A leucine on one of the target's helices lies at the heart of this site, a greasy side chain in a neighbourhood rich in glutamine and arginine. The target is the UPF0102 protein SAMN02745178_01131 from Clostridia, possibly a single domain of it, and the binder is a 63-residue miniprotein.

Target sequence: MTDVGRTGEAVAAKYYQQRGWLLLNHNYRTRLGELDLILYKENTLVFAEVKTRTGAMLDRPAAAVDARKQNRLILAAQQYLQHSPYRDAAIRFDVVEVTPAARGWQVHCIPGAFEC

Starting binder: MPNEVEFLDANGRRVRFRRGISARQLRQVLRWTDSILARLARDEDADPEYVADVRAYRRQLTA

A model of the two together, with the target as the first chain:
Amino acid sequence: MTDVGRTGEAVAAKYYQQRGWLLLNHNYRTRLGELDLILYKENTLVFAEVKTRTGAMLDRPAAAVDARKQNRLILAAQQYLQHSPYRDAAIRFDVVEVTPAARGWQVHCIPGAFEC
Amino acid sequence: MPNEVEFLDANGRRVRFRRGISARQLRQVLRWTDSILARLARDEDADPEYVADVRAYRRQLTA
Repeated sequence: MTDVGRTGEAVAAKYYQQRGWLLLNHNYRTRLGELDLILYKENTLVFAEVKTRTGAMLDRPAAAVDARKQNRLILAAQQYLQHSPYRDAAIRFDVVEVTPAARGWQVHCIPGAFEC
Repeated sequence: MPNEVEFLDANGRRVRFRRGISARQLRQVLRWTDSILARLARDEDADPEYVADVRAYRRQLTA
């Protein structure tokens, strides 16, 4: 993972934490997939995919999470849930775009970007 | 039936899941996994090794 990617994940995590979300884990990986951020608030689990866009990438439309990536996210989330105490929590998948701003970074959170 | 299911995580460490998840959650997990397997079956570019891993996971959910 690049230094820009690590920065984007840290920025996204701070965005959620400032809004009362507890960061339960990050960089959770299994043989079937991976999750960037795992967050919890008020009986809701959020699995967030962080996309950091800089430079020439800023001129392109934000890319949707493709079907193969969605499969990987869903399977990793299922594996996390099976050993976690959050059995009845609502489940949500977010896409979080992190882009440069005049001072630091800006975050665009797309809550519920896709459903299982 | 065993109360735990084992997998390896990305770091090669064993991960164990209790089979004591609710019947509702197990049905949901099975539906999600079966939906993904159906999509993979229609994806001619899917990695066969990945498909096999998902099938092994699916089998372990009901073992």

That leucine, Leu75, faces both binder helices, while target loops bearing Arg31, Leu32, Arg87 and Asp88 flank the site. Each round mutates the best design so far, called the template, and is compared with it. Every structure and every verdict on binding here is computed; none is measured.

## Round 1: D43R/Y50Q

Binder Asp43, in a loop, forms a salt bridge with target Arg68. Tyr50, on the binder's second helix, rests against target Leu32 and hydrogen-bonds to its backbone. The double mutant underperforms in silico and has no reliable modelled pose. Arginine would set like charges together and glutamine gives up the ring, so either mutation could be responsible.

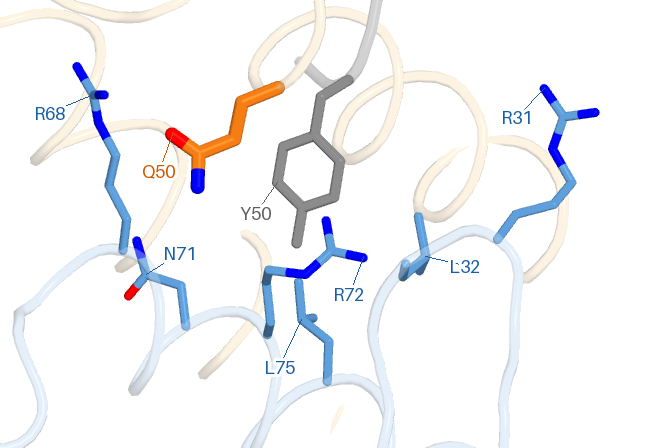
Y50Q overlaid on the template's pose near target Arg31, Leu32, Arg72 and Leu75, with the old side chain gray, the new one orange and target residues blue. Here and below, any dashes link polar atoms that lie close in one sampled model; the text follows the consensus of the predictions, so the two can differ.

## Round 2: G20P

Gly20, in a binder loop, makes a backbone hydrogen bond to target Arg87. With proline, predicted affinity falls, and the binder cannot be placed with confidence. Proline restricts the backbone and may forbid the loop shape that this bond needs.

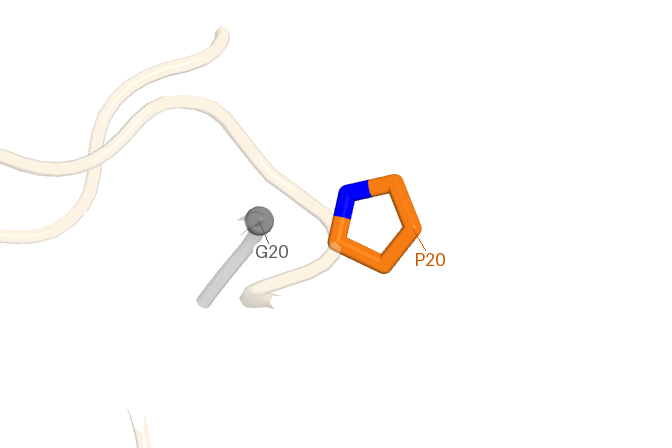
G20P overlaid on the template's pose, with no target residue near enough to draw.

## Round 3: I36K/Y57L

Ile36, on the binder's first helix, lies against target Asn71, Ile74 and Leu75. Tyr57, on the second, contacts target Leu32, Leu75, Gln79 and Gln82 and hydrogen-bonds to Gln78 and Gln82. The pair is inferior by the score, with no dependable pose. Lysine brings charge to a largely nonpolar patch and leucine cannot make tyrosine's hydrogen bonds, but their effects are not separated here.

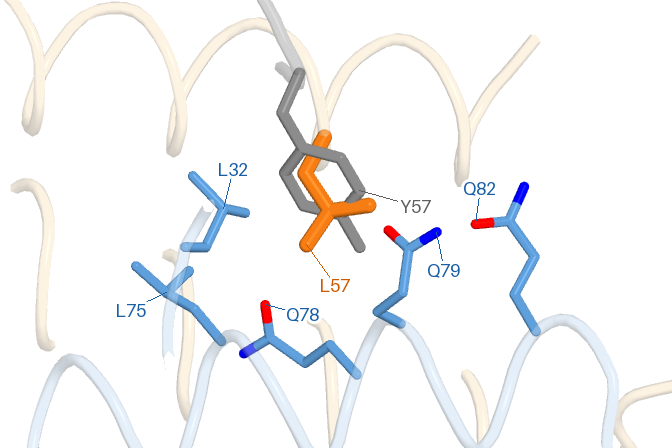
Y57L beside target Leu32, Leu75, Gln78, Gln79 and Gln82.

## Round 4: V54L

Val54, on the binder's second helix, nestles against target Leu75. Leucine is predicted to be deleterious, and the docking becomes uncertain. Since both residues are hydrophobic, the likely problem is size or shape.

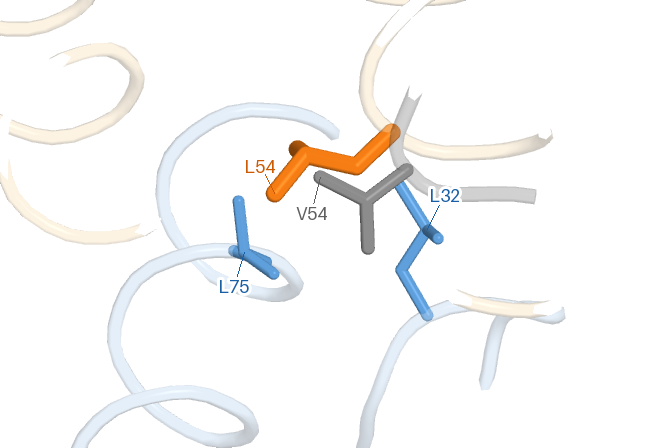
V54L beside target Leu32 and Leu75.

## Round 5: Y57V

This mutation alters only binder Tyr57, which spans target Leu32, Leu75 and the nearby glutamines. Predicted affinity decreases, and no convincing complex emerges. Valine, like leucine earlier, lacks the broad ring and the hydroxyl, which suggests that a greasy side chain alone is insufficient here.

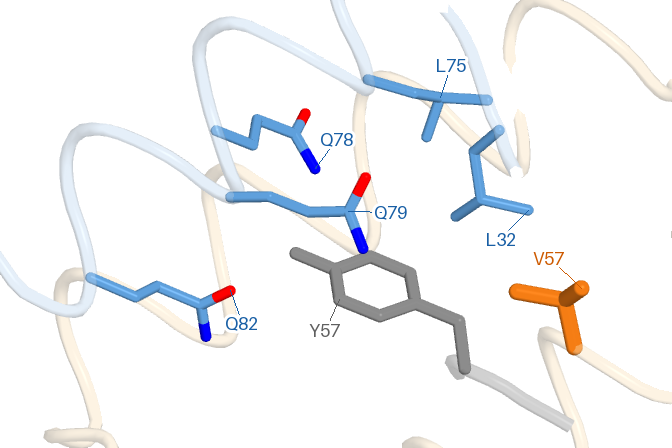
Y57V overlaid on the template's pose, with target Leu32, Leu75, Gln78, Gln79 and Gln82.

## Round 6: Y50K

Binder Tyr50 touches both the side chain and the backbone of target Leu32. The lysine variant underperforms in silico and lacks a trustworthy pose. A flexible charged chain is probably a poor substitute for a flat ring that packs and hydrogen-bonds at once.

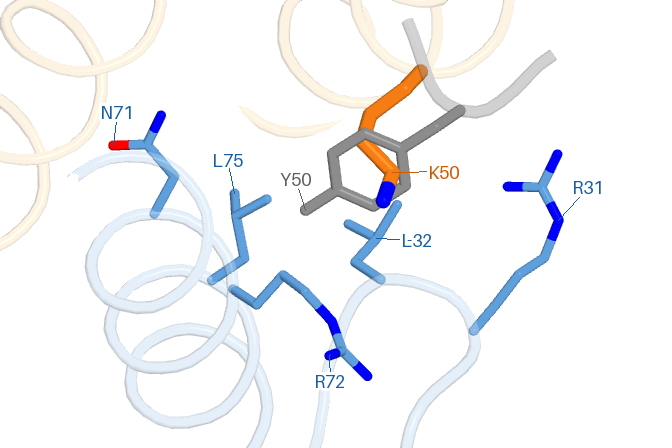
Y50K among target Arg31, Leu32, Asn71, Arg72 and Leu75.

## Round 7: F17M/V29Q

Phe17, on the binder's second strand, leans on target His83, and Val29, on the first helix, on target Gln78. Predicted affinity rises sharply, and this variant becomes the template.

Met17 now meets target Pro85, while Gln29 stays against Gln78. Binder Ser22 gains a hydrogen bond to target Asp88, binder Trp32 reaches target Ile91, and binder Tyr57 stops packing against Gln82. Glutamine may suit its polar neighbour better than valine does, or methionine may let the binder settle differently; neither can be credited alone.

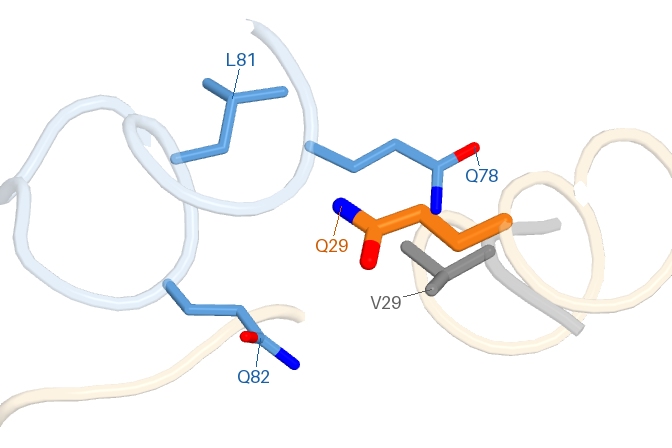
V29Q beside target Gln78, Leu81 and Gln82.

## Round 8: S35R

Ser35, on the binder's first helix, has no lasting contact with the target. The arginine variant is superior by the score and is carried forward. Arg35 hydrogen-bonds to the backbone of Cys116, the last residue of the target chain shown. Its length plausibly spans a gap that serine cannot.

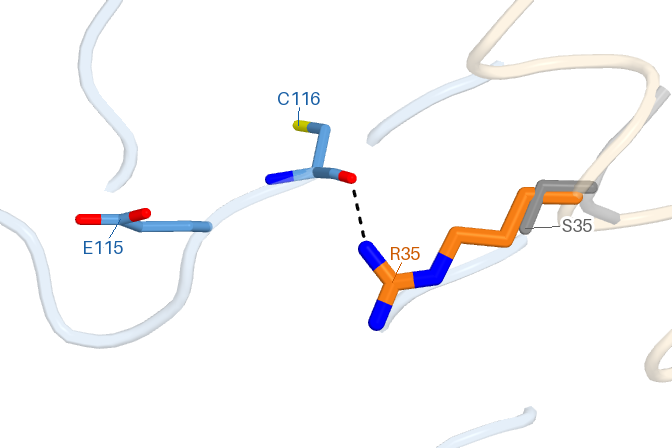
S35R beside target Glu115 and Cys116.

## Round 9: Y50E

Binder Tyr50 still packs and hydrogen-bonds at target Leu32 in the new template. With glutamate, predicted affinity falls steeply and no pose is well supported. Both charges have now fared poorly here, as has glutamine in a pair, so the loss of tyrosine's ring and hydroxyl is the simplest common explanation.

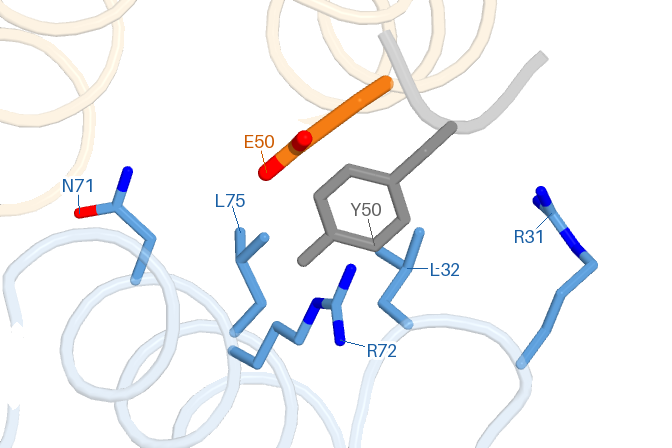
Y50E among target Arg31, Leu32, Asn71, Arg72 and Leu75.

## Round 10: W32L/A46D

Trp32, on the binder's first helix, covers target Ile74, Gln78, Ile91 and Cys116. Ala46, in a binder loop, only grazes target Arg68. Together the mutations are predicted to be neutral, so the template stays.

Binder Leu32 keeps Ile74 and Cys116, and Asp46 forms a salt bridge with Arg68. Binder Thr33 and Tyr50 pick up target Leu75 and Arg72, respectively. The gains may offset the lost packing, or none of these changes may matter much.

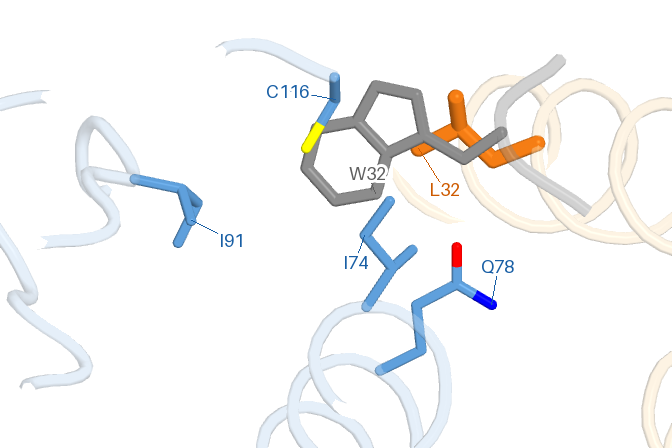
W32L beside target Ile74, Gln78, Ile91 and Cys116.

## Round 11: N3D

Asn3, in a loop at the start of the binder, makes no steady target contact. Predicted affinity is essentially unchanged, and the mutation is not kept. Asp3 finds no partner either. Binder Trp32 slips off target Ile91, hinting that this contact is dispensable.

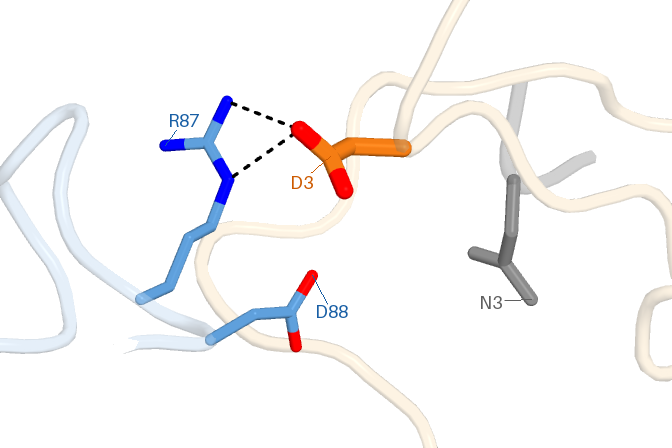
N3D near target Arg87 and Asp88, with the old binder overlaid on the new pose.

## Round 12: W32R

Binder Trp32 lies across target Ile74, Gln78, Ile91 and Cys116. The arginine variant outperforms the template in silico and replaces it.

Arg32 retains all of these partners except Ile91. Binder Thr33 gains target Leu75 and binder Tyr50 gains target Arg72, while binder Arg35 loses its hydrogen bond to Cys116. Arginine's long stem can pack while its charged tip stays solvated, which may suit this partly polar surface. The same Thr33 and Tyr50 contacts appeared in the neutral round 10, so they alone do not explain the gain.

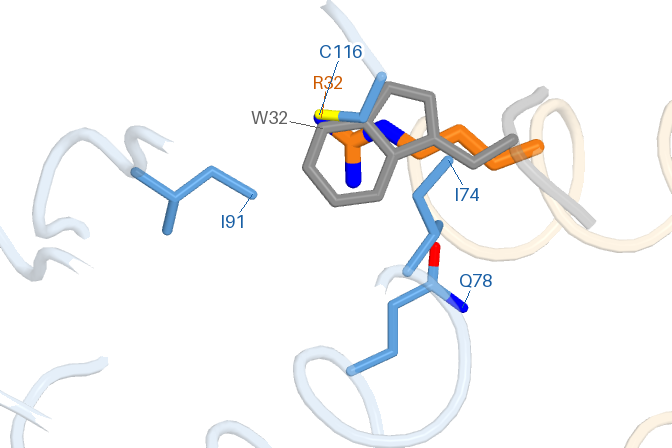
W32R beside target Ile74, Gln78, Ile91 and Cys116.

## Round 13: A56L

Ala56, on the binder's second helix, does not engage the target. Leucine is predicted to be neutral and is not adopted. It makes no steady contact either, so the added hydrophobic surface presumably has nothing to bury against.

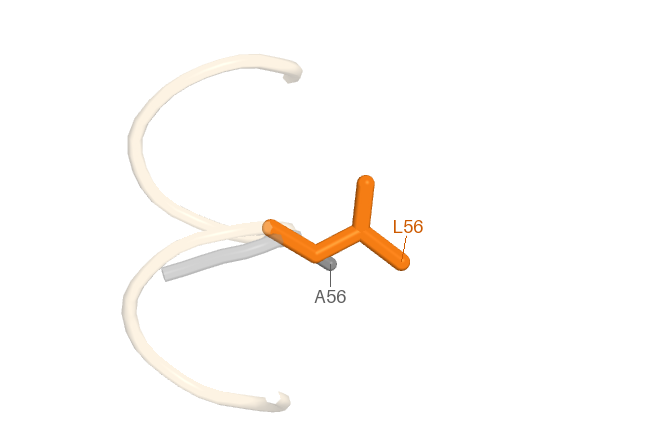
A56L, with no target residue near enough to draw.

## Round 14: Q25E/R35K

Both positions lie on the binder's first helix, where Gln25 now just brushes target Leu81, Arg87 and Ala89, and Arg35 skims target Cys116. The variant is level with the template by the score and is set aside.

Glu25 lightly touches Leu81, Arg87 and Ile91 without forming a salt bridge. Lys35 has no steady contact, and binder Arg32 gains a hydrogen bond to target Gln78. Both mutated positions appear peripheral in this template.

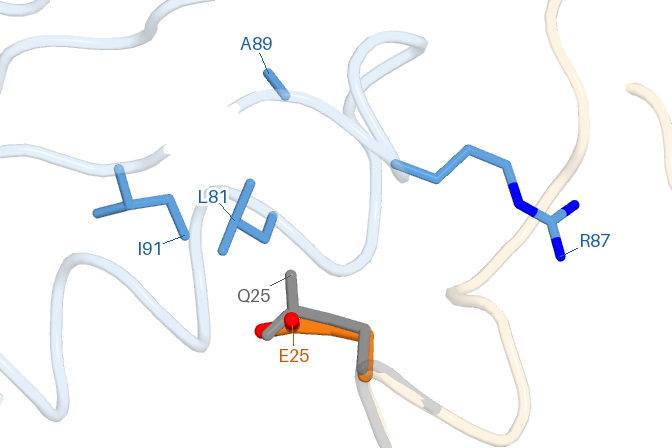
Q25E beside target Leu81, Arg87, Ala89 and Ile91.

## Round 15: I21A/D45G

Binder loop residue Ile21 sits against target Leu81 and Gln82, and its backbone hydrogen-bonds to target Arg87. Asp45, in another binder loop, is only in glancing contact with target Arg68. Predicted affinity decreases.

Ala21 merely grazes Arg87, and Gly45 stays marginal. The bond from binder Ser22 to target Asp88 disappears, although binder Gln25 now packs against Arg87 and hydrogen-bonds to its backbone. Losing isoleucine's bulk is the likelier cause, but glycine could also loosen its loop.

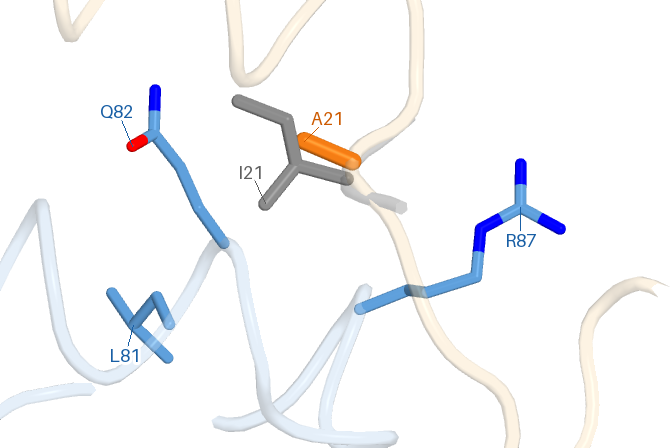
I21A beside target Leu81, Gln82 and Arg87.

## Round 16: D53N/L61F

On the binder's second helix, Asp53 forms a salt bridge with target Arg31, and Leu61 scarcely reaches target Gln82. This variant is inferior by the score.

Asn53 still touches Arg31 but without the charge pairing, and Phe61 only skims target Gln78 and Gln82. Binder Tyr57 gains a hydrogen bond to Gln82, while binder Arg32 and Thr33 lose their packing against target Gln78 and Leu75, respectively. The missing salt bridge is a reasonable suspect, though phenylalanine may contribute.

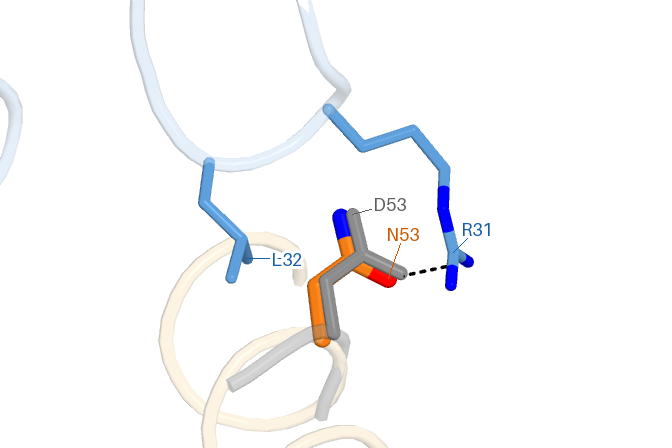
D53N beside target Arg31 and Leu32.

## Round 17: R39N/L61F

Arg39, on the binder's first helix, is in faint contact with target Asn71, as binder Leu61 is with target Gln82. The combination is predicted to be deleterious.

Asn39 has no steady contact, and Phe61 again skims Gln78 and Gln82. Binder Ser22 loses its bond to target Asp88, and binder Arg32 again comes off Gln78. This recurrence suggests that phenylalanine disturbs the fit, although L61F is never tested alone.

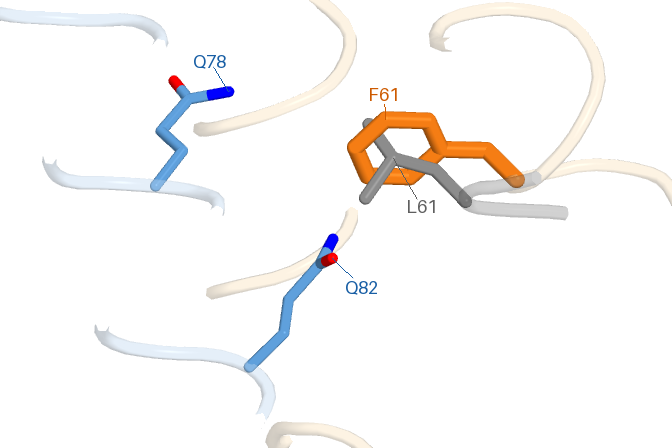
L61F beside target Gln78 and Gln82.

## Round 18: V54S

Binder Val54 still presses against target Leu75. With serine, predicted affinity decreases greatly and the binder has no credible placement. Serine is smaller and polar, whereas the leucine tried earlier is larger, so the position seems to need a close hydrophobic fit.

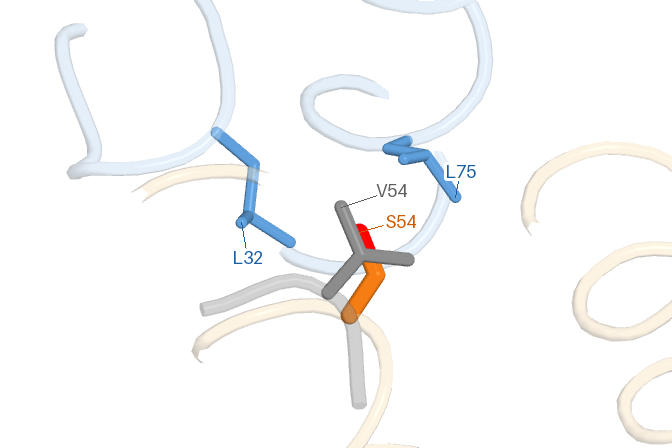
V54S overlaid on the template's pose, with target Leu32 and Leu75.

## The resulting design

The best design is the round 12 template, carrying F17M/V29Q/W32R/S35R. It far outperforms the starting binder in silico, and its interface is predicted with confidence.

Final binder: MPNEVEFLDANGRRVRMRRGISARQLRQQLRRTDRILARLARDEDADPEYVADVRAYRRQLTA

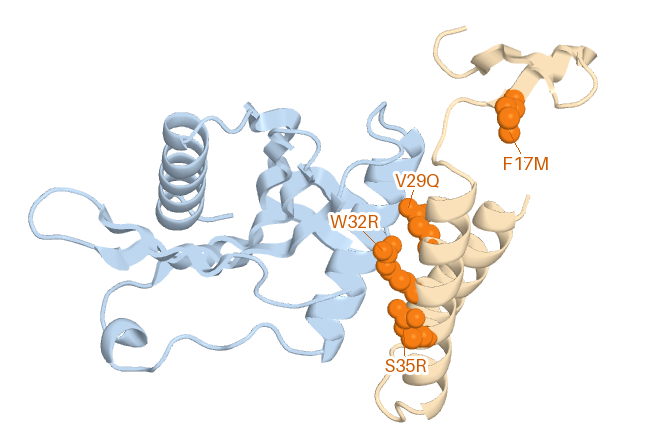
The final complex, with the target pale blue, the binder pale orange and the side chains that differ from the start as orange spheres.

## What this target wants

The predictions favor a snug cover over target Leu75 and Leu32, supplied by binder Thr33, Ile36, Tyr50, Val54 and Tyr57. The clearest preferences are for valine at 54 and for tyrosines, which both pack and hydrogen-bond, at 50 and 57.

Around this core, they favor long polar side chains on the binder's first helix. Arg32 lies along target Ile74, Gln78 and Cys116. Arg35 is beneficial when introduced, though its contact later fades, and Gln29 shares the large gain with Met17. At the rim, the models support bulky Ile21 against target Leu81, Ser22 bonding to target Asp88, and acidic Asp43 and Asp53 opposite target Arg68 and Arg31. The evidence for positions 21, 36, 43 and 53 comes from paired mutations, and positions 22 and 33 are never mutated.

The predictions argue against replacing either tyrosine, resizing Val54 or putting proline at binder position 20, and more tentatively against lysine at 36, arginine at 43 and phenylalanine at 61. Mutations that leave a side chain out of contact, as at 3 and 56, bring no predicted benefit.